# Tuning a nanobody against the PrcB C-terminal domain

The target, the PrcB C-terminal domain from Giesbergeria anulus: MQETYVIRSDGEWLVAWQKHEPPTYPKTDRPQIDFSKNMVVGLSLGSGSNGCYRLSIQRVVEEEEEVRVEYIHSMAQAGSICTQAIVALTDFVVVNKSEKRVTFSQIGS

The starting binder, a 120-residue nanobody (VHH): EVQLVESGGGLVQPGGSLRLSCAASGFIFVKAYRAWFRQAPGKEREFVAESSFDGVAKYGASVVGRFTMSRDDSKNTVYLQMNSLRAEDTAVYYCAARNFYGGSSRYPYWGQGTLVTVSS

In silico complex, binder last:
């Protein structure tokens, strides 16, 4: 199941952060973002079965009619050593504010 | 594809100054952590400086007070102003970038490096 985010306000950012808070130690504070100049785009693909699954936004490209978010979703190649932990497949990036529609495209692995 | 290109390295005398630049291409809308690392021959890579996505800088102990990092997001470029250079600053300097999300301090994007030589 895929969730996509185009976050243009702090209220939206708070909700997304609370749902997708990074599993860090010590706990990471929610980054403060100036939404008068910026927006946050992101996606979540749920959970991966081990630490070799990954999701990463690779680039954001502004085109004439849209902002395109390009990401990878991959599993490690055979022979890799993976943790046995379930991982969250979630990523967010900060970009310049845009009123254009935002699209999400998977690229290579 | 994200590409990072360093420039501004060269030969300089002790006590001198250099300004390094690192331009990112392909992404003009992503605000990322930007950093400088260096590696002298036969040594491990050393952290030099980092700018958070909002411009707050921090420095390695060996360079604090002498180096200043800045960023110009309109040009998708970061700079490292290196003053009071010493022989031990001789290294290949690399710029790097990472996303603010995920809590990891690992950097997935790296440039090819620019050589700084501090010699009499």
């Amino acid at each position: 199941m895929q969730e996509t985010y185009v976050i243009r306000s702090d209220g939206e950012w708070l909700v997304a952060w609370q749902k997708h808070e990074p599993p860090t130690y010590p706990k990471t504070d929610r980054p403060q973002i100036d939404f008068s100049k910026n927006m946050v785009v992101g996606l979540s693909l749920g959970s991966g079965s081990n630490g070799c699954y990954r999701l990463s936004i690779q680039r954001v490209v502004e085109e004439e009619e849209e902002v395109r978010v390009e990401y990878i979703h991959s599993m490690a190649q055979a022979g890799s050593i993976c943790t046995q932990a379930i991982v969250a497949l979630t990523d967010f990036v900060v970009v310049n504010k845009s009123e254009k529609r935002v699209t999400f495209s998977q690229i290579g692995s | 594809e994200v590409q990072l290109v360093e420039s501004g390295g060269g030969l300089v005398q002790p006590g001198g100054s250099l300004r390094l630049s690192c331009a990112a291409s392909g992404f003009i809308f992503v605000k990322a952590y930007r950093a400088w690392f260096r590696q002298a021959p036969g040594k491990e890579r050393e952290f030099v400086a980092e700018s958070s996505f909002d411009g707050v800088a921090k420095y390695g102990a060996s360079v604090v007070g002498r180096f200043t990092m800045s960023r110009d997001d309109s040009k998708n470029t970061v700079y490292l102003q290196m003053n009071s250079l010493r022989a031990e600053d001789t290294a290949v300097y690399y710029c790097a970038a990472r996303n603010f999300y995920g809590g990891s301090s690992r950097y997935p994007y790296w440039g090819q490096g620019t050589l700084v030589t501090v010699s009499s």

The site centered on a target strand running from Thr90 to Asn96, which offered backbone hydrogen bonds and the hydrophobic side chains Phe92, Val93 and Val94. Nearby lay the helix residues Trp13, Trp17 and His20, the loop residues Pro22, Pro31 and Ile33, and another strand carrying Arg59 and Val60.

The binder reached this surface with all three of its complementarity-determining regions (CDRs): Phe29, Val30 and Lys31 in CDR1, Phe53 in CDR2, and Asn99, Phe100 and Tyr101 in CDR3. Numbering is sequential along each chain and follows no antibody scheme.

All structures and binding changes here came from a computational model, and none was measured. Each round was built on and compared with the working design, the best one up to that point.

## Round 1: p.Phe27Gln/p.Phe29Arg

The CDR1 pair p.Phe27Gln/p.Phe29Arg was predicted to leave binding essentially unchanged and was not kept. Binder Phe29 had rested against target Glu62, Val95 and Asn96, with a backbone hydrogen bond to Asn96, whereas arginine lay against Val60. Position 27 only grazed the target before and after. Neither aromatic ring seemed essential.

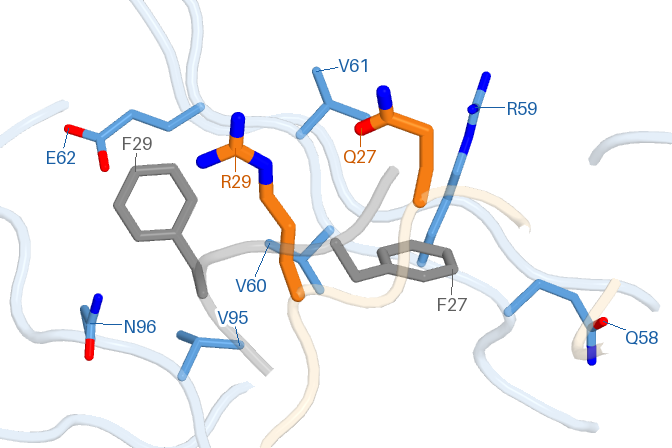
The replacements p.Phe27Gln/p.Phe29Arg near target Arg59, Val60, Glu62 and Asn96, with old side chains gray, new ones orange and target residues blue. Dashes in these pictures mark polar contacts in a single prediction; some don't hold up in repeat predictions, and the text doesn't count them.

## Round 2: p.Phe27Leu/p.Gly103Pro

With p.Phe27Leu/p.Gly103Pro, the computed effect was neutral, and the starting design stayed. Binder Phe27 had brushed target Gln58, and Gly103 in CDR3 had brushed Thr24 and Thr28; neither successor held a steady contact. Binder Phe29 also stopped packing against target Glu62, and Lys31 against Asn38, suggesting that these contacts contributed little.

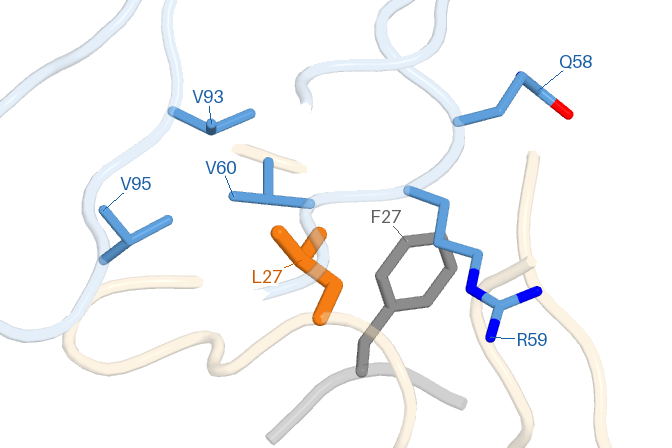
The replacement p.Phe27Leu near target Gln58, Arg59 and Val60.

## Round 3: p.Phe53Leu/p.Tyr101Ser

The pair p.Phe53Leu/p.Tyr101Ser was predicted to weaken binding and was dropped. No reliable binding pose emerged. Binder Phe53 had covered target Pro31 and Ile33, while Tyr101 had lain against Trp17, Pro22, Thr90, Asp91 and Phe92 and hydrogen-bonded to the His20 backbone. Serine is probably too small to fill that pocket, although the leucine may have shared the blame.

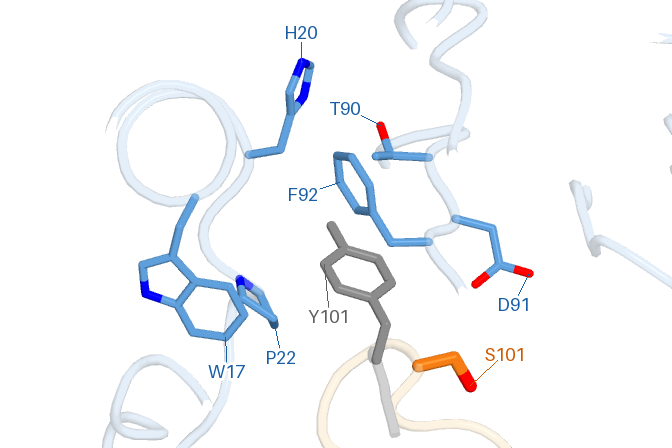
The replacement p.Tyr101Ser, laid onto the earlier pose, near target Trp17, His20, Pro22 and Phe92.

## Round 4: p.Phe53Tyr/p.Phe100Gln/p.Gly102Pro/p.Tyr109His

Together, p.Phe53Tyr/p.Phe100Gln/p.Gly102Pro/p.Tyr109His gave no appreciable predicted change and were not retained. Binder Gln100 gave up the phenylalanine's contacts with target Trp13 and Pro31, but stayed against Phe92, Val93 and Val94 and made a backbone hydrogen bond with Phe92.

Binder Tyr53 hydrogen-bonded to the backbone of target Gln32 and Asp34, Pro102 settled against Pro22 and Thr28, and His109 remained marginal. These new contacts may have offset the missing ring.

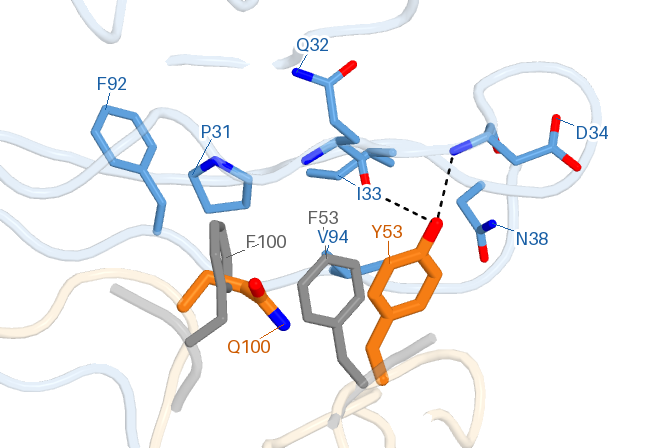
The replacements p.Phe53Tyr/p.Phe100Gln near target Gln32, Ile33, Asp34, Phe92 and Val94.

## Round 5: p.Phe29Ala/p.Val30Ile/p.Ala32Leu/p.Tyr101Phe

The set p.Phe29Ala/p.Val30Ile/p.Ala32Leu/p.Tyr101Phe was predicted to stabilize the complex greatly and became the working design. Binder Ala29 traded the old ring's contacts for target Val60. The longer Ile30 kept the valine's contacts with Val60 and Val93 and also reached Arg59. Position 32 still had no steady partner.

In CDR3, Phe101 occupied the same pocket as tyrosine, without the hydrogen bond to target His20. Binder Lys31 now lay against target Asn96, and Phe53 left Pro31 and Ile33 for Val94. A closer fit of CDR1 was one plausible explanation, but no single replacement could be credited.

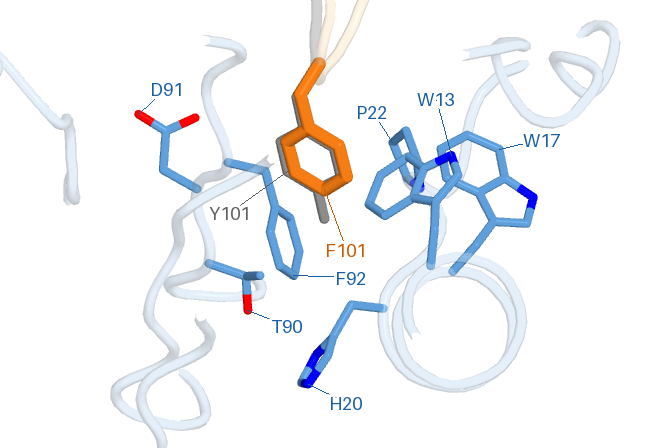
The replacement p.Tyr101Phe among target Trp17, His20, Pro22, Asp91 and Phe92.

## Round 6: p.Ile30Val/p.Lys31Arg/p.Phe53Val/p.Phe100Trp

A variant carrying p.Ile30Val/p.Lys31Arg/p.Phe53Val/p.Phe100Trp showed a large predicted loss and was discarded. It could not be placed on the target with confidence. Binder Lys31 had hydrogen-bonded to target Asn38 and Asn96, and Phe100 had nestled among Trp13, Pro31, Ile33 and Phe92 to Val94. Arginine and tryptophan preserve charge and aromaticity but may have been too bulky, while both valines removed hydrophobic surface.

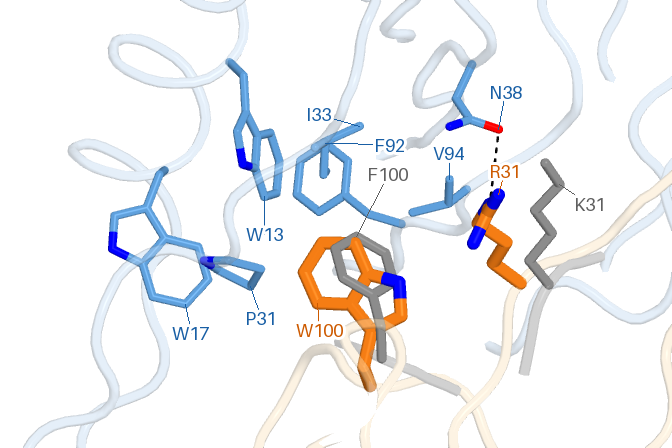
The replacements p.Lys31Arg/p.Phe100Trp near target Trp13, Ile33, Asn38, Phe92 and Val94.

## Round 7: p.Phe53Ser/p.Asn99Phe

The combination p.Phe53Ser/p.Asn99Phe was computed to be highly unfavorable, so the working design stood. Its pose was uncertain. Binder Asn99 had hydrogen-bonded to target Asp91 and the Phe92 backbone, and a phenylalanine side chain has no polar group to offer them. Serine also removed the ring that had touched target Val94. Either could have mattered.

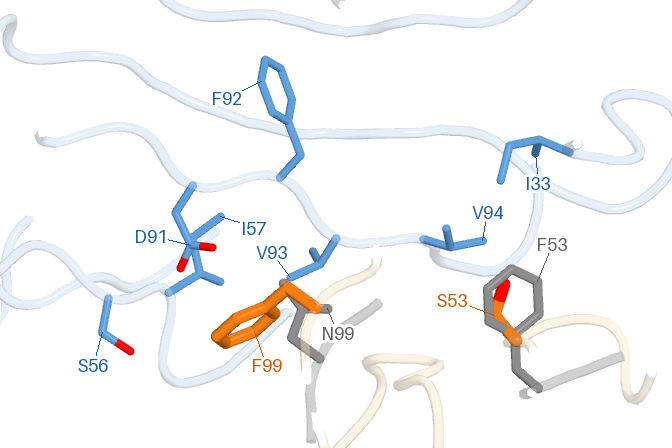
The replacements p.Phe53Ser/p.Asn99Phe near target Asp91, Phe92 and Val94.

## Round 8: p.Asn99Arg/p.Phe101Tyr

In CDR3, p.Asn99Arg/p.Phe101Tyr was predicted to diminish binding and was set aside. Binder Arg99 formed a salt bridge with target Asp91 and a hydrogen bond to the Ile57 backbone, but lost the asparagine's bond to Phe92. Tyr101 recovered the bond to target His20.

These polar contacts did not explain the loss. Polar groups must shed water to pair up, and that cost may have exceeded the return.

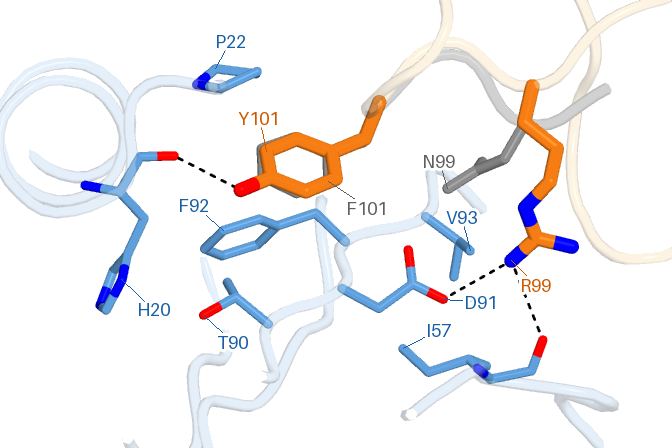
The replacements p.Asn99Arg/p.Phe101Tyr near target His20, Ile57, Asp91 and Phe92.

## Round 9: p.Ile30Val/p.Lys31Gly/p.Gly102Asn/p.Arg106Pro

The replacements p.Ile30Val/p.Lys31Gly/p.Gly102Asn/p.Arg106Pro were predicted to destabilize the complex severely and were rejected. The model found no dependable pose. Glycine removed the binder side chain that had reached target Asn38 and Asn96, and valine shortened its neighbor. Binder Gly102 and Arg106 had made little or no contact, though replacing them could have reshaped CDR3.

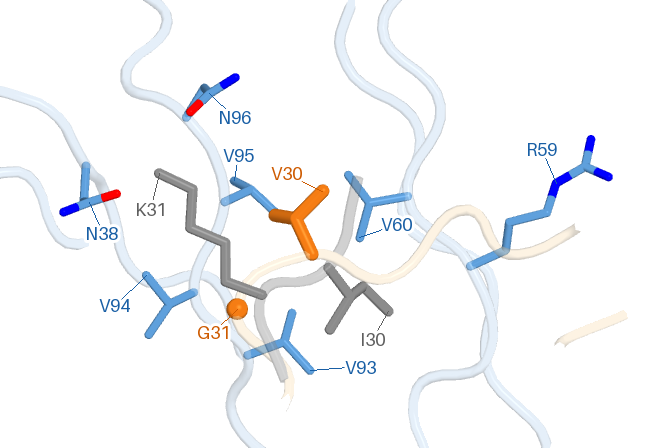
The replacements p.Ile30Val/p.Lys31Gly, laid onto the earlier pose, near target Asn38, Arg59, Val60 and Asn96.

## Round 10: p.Ile30Pro/p.Gly103Glu

For p.Ile30Pro/p.Gly103Glu, the predicted loss was large, and neither was kept. Binder Pro30 still touched target Val60 and Val93 but no longer reached Arg59. Glu103 lost the glycine's faint contact with target Thr24, while binder Phe27 picked up Val61.

Such modest changes hardly accounted for the outcome. Proline may have strained the backbone beside binder Lys31, or CDR3 may have needed the flexibility of glycine.

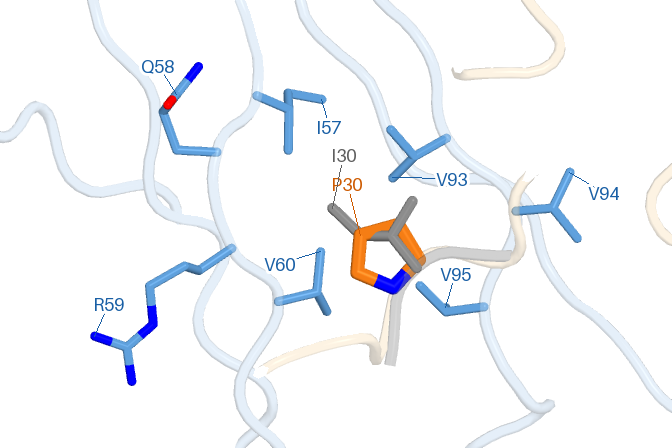
The replacement p.Ile30Pro near target Arg59, Val60 and Val93.

## Round 11: p.Ile30Leu/p.Lys31Trp/p.Phe100Trp/p.Phe101Tyr

Introducing p.Ile30Leu/p.Lys31Trp/p.Phe100Trp/p.Phe101Tyr was predicted to weaken binding sharply, and the variant went no further. The binder shifted on the target. Its Leu30 left target Arg59, Val60 and Val93, and Trp31 had no steady partner. Trp100 packed only against target Pro22 and Phe92, and Tyr101 only against Pro22. Tyrosine had fitted in earlier designs, so the bulky tryptophans were likelier causes of the displacement.

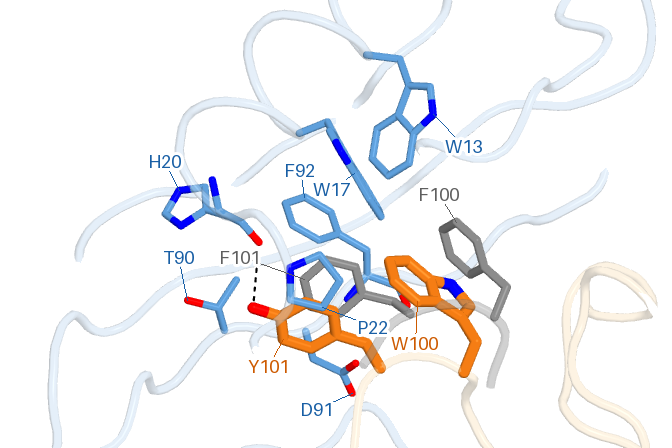
The replacements p.Phe100Trp/p.Phe101Tyr near target Trp13, Trp17, Pro22 and Phe92.

## Round 12: p.Lys31Leu/p.Asp54Gln/p.Asn99Phe/p.Phe100Ile

The set p.Lys31Leu/p.Asp54Gln/p.Asn99Phe/p.Phe100Ile was computed to be strongly unfavorable and was abandoned. No trustworthy pose was available. Binder positions 31 and 99 lost the polar groups that had engaged target Asn38, Asn96 and Asp91, and a branched isoleucine replaced the flat ring at 100. Binder Asp54 had only skimmed target Gln32. Added hydrophobicity apparently could not make up for these disruptions.

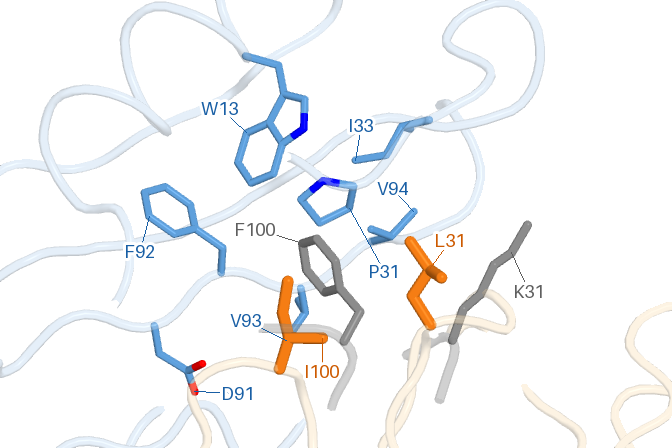
The replacements p.Lys31Leu/p.Phe100Ile near target Trp13, Pro31, Phe92 and Val94.

## Round 13: p.Asp54Tyr/p.Phe101Asp/p.Gly102Pro/p.Arg106Ser

With p.Asp54Tyr/p.Phe101Asp/p.Gly102Pro/p.Arg106Ser came a steep predicted loss, leaving the working design in place. The binding mode was unresolved. In the earlier pose, binder Asp101 would have put a negative charge into a largely hydrophobic pocket beside target Asp91. That made it the main suspect, since the other positions had been peripheral and Pro102 had been tolerated in round 4.

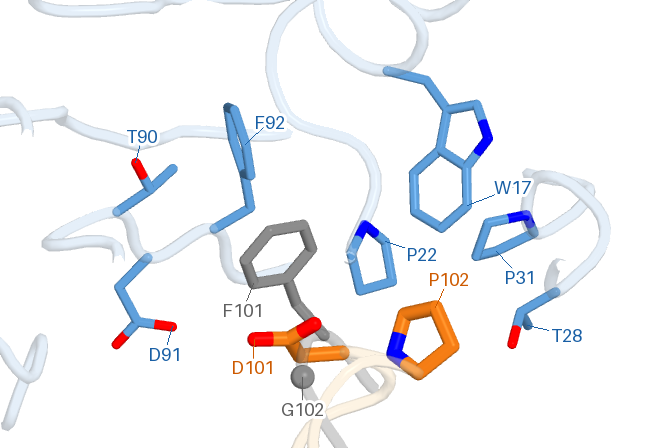
The replacements p.Phe101Asp/p.Gly102Pro near target Trp17, Pro22, Thr28, Asp91 and Phe92.

## Round 14: p.Lys31Gly/p.Phe53Tyr/p.Ala57Thr/p.Ser104Gly

Combining p.Lys31Gly/p.Phe53Tyr/p.Ala57Thr/p.Ser104Gly was predicted to diminish binding greatly, and none was carried forward. The model again could not settle on a pose. Binder Ala57 and Ser104 had lacked steady contacts, and Tyr53 had been accommodated before. Losing the lysine's contacts with target Asn38, Val94 and Asn96 was therefore the most plausible cause.

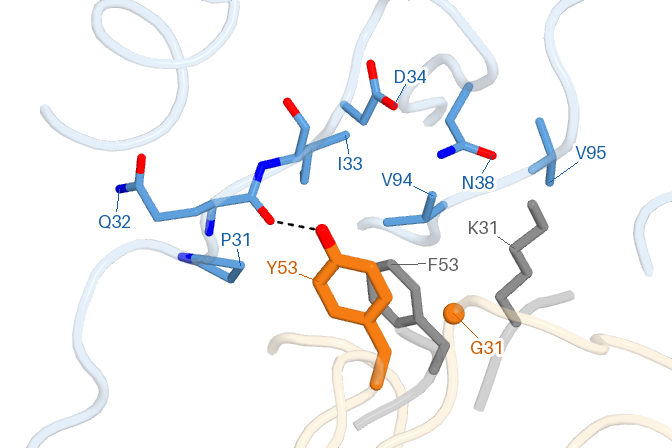
The replacements p.Lys31Gly/p.Phe53Tyr near target Gln32, Ile33, Asn38 and Val94.

## Round 15: p.Phe27Asp/p.Arg106Asn

The pair p.Phe27Asp/p.Arg106Asn was predicted to boost binding and became the working design. Binder Phe27 had held no steady contact, whereas Asp27 lay against target Arg59 and formed a salt bridge with it. Position 106 stayed clear of the target. The new charge pair offered the simplest explanation, although an indirect contribution from Asn106 remained possible.

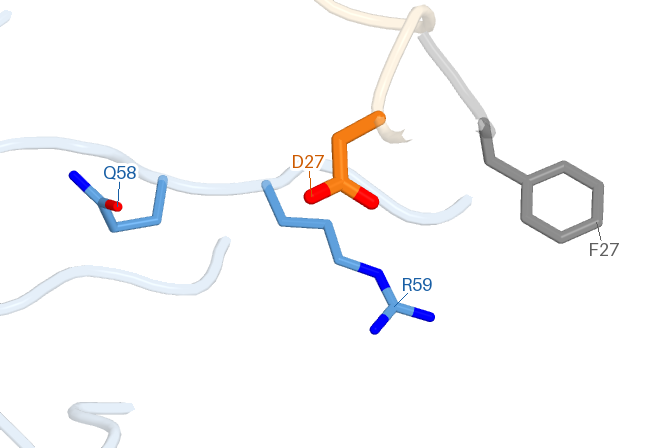
The replacement p.Phe27Asp beside target Gln58 and Arg59.

## Round 16: p.Asp54Gly/p.Phe100Gly

The glycine pair p.Asp54Gly/p.Phe100Gly was predicted to destabilize the complex substantially and was not adopted. Binder position 54 still only skimmed target Gln32, but Gly100 kept just a trace of contact with Pro31 in place of the ring's broad packing.

Binder Phe101 exchanged target Trp17 for Trp13 and Pro31, as though moving toward the vacancy. The Asp27 salt bridge and the bond from Asn99 to target Asp91 also disappeared, suggesting that the side chain at 100 had steadied the wider interface.

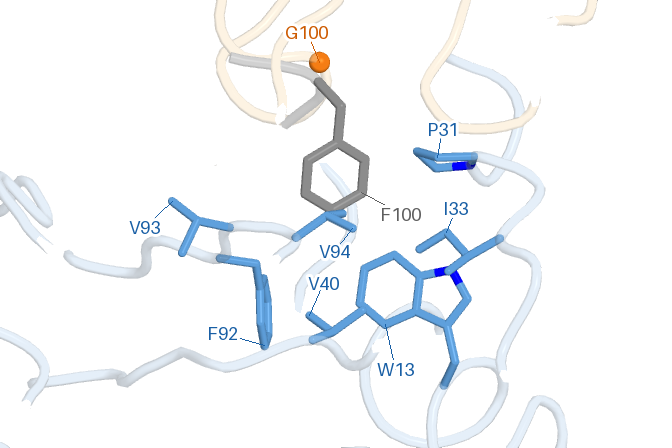
The replacement p.Phe100Gly among target Trp13, Pro31, Ile33, Phe92 and Val94.

## Round 17: p.Asp27Trp/p.Phe53Tyr

The replacements p.Asp27Trp/p.Phe53Tyr were computed to be unfavorable and were left behind. Binder Trp27 gave up the salt bridge to target Arg59 and merely brushed Gln58. Tyr53 kept the contact with target Val94, added Ile33 and hydrogen-bonded to the backbone of Gln32 and Asp34. Those additions apparently did not compensate for the change at 27.

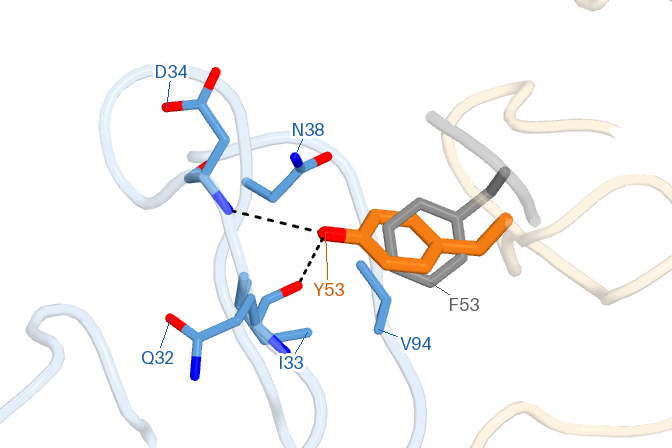
The replacement p.Phe53Tyr near target Gln32, Ile33, Asp34 and Val94.

## Round 18: p.Asp27Glu/p.Phe53Tyr

For p.Asp27Glu/p.Phe53Tyr, predicted binding stayed about level, and the working design was retained. Binder Glu27 lay against target Arg59 without a salt bridge, while Tyr53 touched Ile33 and Val94 and bonded to the Gln32 backbone. This variant differed from the previous one only at position 27, where the predictions thus preferred glutamate to tryptophan, perhaps for its charge or its better reach to Arg59.

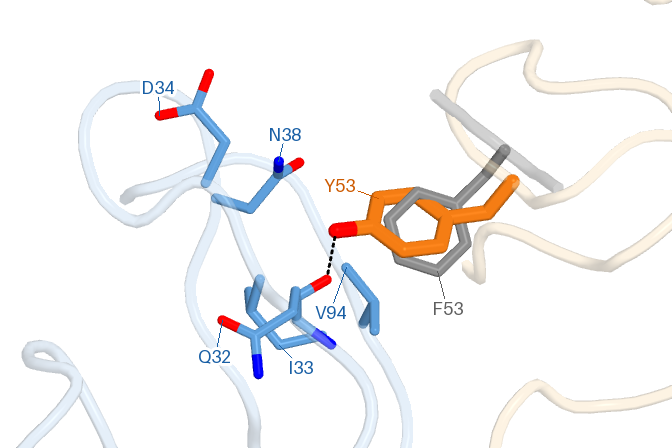
The replacement p.Phe53Tyr with target Gln32, Ile33, Asn38 and Val94.

## The final design

The best design came from round 15 and carried p.Phe27Asp/p.Phe29Ala/p.Val30Ile/p.Ala32Leu/p.Tyr101Phe/p.Arg106Asn. Its interface was modelled with confidence, and it showed a large predicted gain over the start.

Its sequence: EVQLVESGGGLVQPGGSLRLSCAASGDIAIKLYRAWFRQAPGKEREFVAESSFDGVAKYGASVVGRFTMSRDDSKNTVYLQMNSLRAEDTAVYYCAARNFFGGSSNYPYWGQGTLVTVSS

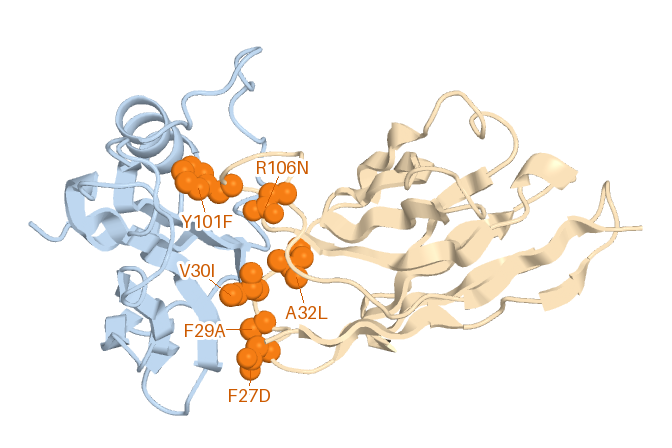
The whole final complex, with the target pale blue, the binder pale orange and the side chains that differ from the start as orange spheres.

## What this target wants from a binder

In CDR3, the predictions favored phenylalanines at binder positions 100 and 101, covering the hydrophobic surface around target Trp13, Trp17, Pro22, Pro31 and Phe92 to Val94. Glutamine at 100 was tolerated in one combination, and tyrosine also fitted at 101. Position 99 fared best as asparagine, a compact polar partner for target Asp91 and the Phe92 backbone.

In CDR1, they favored binder Lys31 against target Asn38, Val94 and Asn96, with Ile30 over Val60 and Val93 and an acidic residue at 27 facing Arg59. Alanine sufficed at 29. In CDR2, phenylalanine or tyrosine suited position 53.

The predictions argued against replacing binder Lys31, against proline at 30, and against phenylalanine or arginine at 99. They also disfavored glycine, isoleucine or tryptophan at 100, and serine or aspartate at 101. Because every round combined replacements, these preferences remained inferences, best supported where several variants agreed.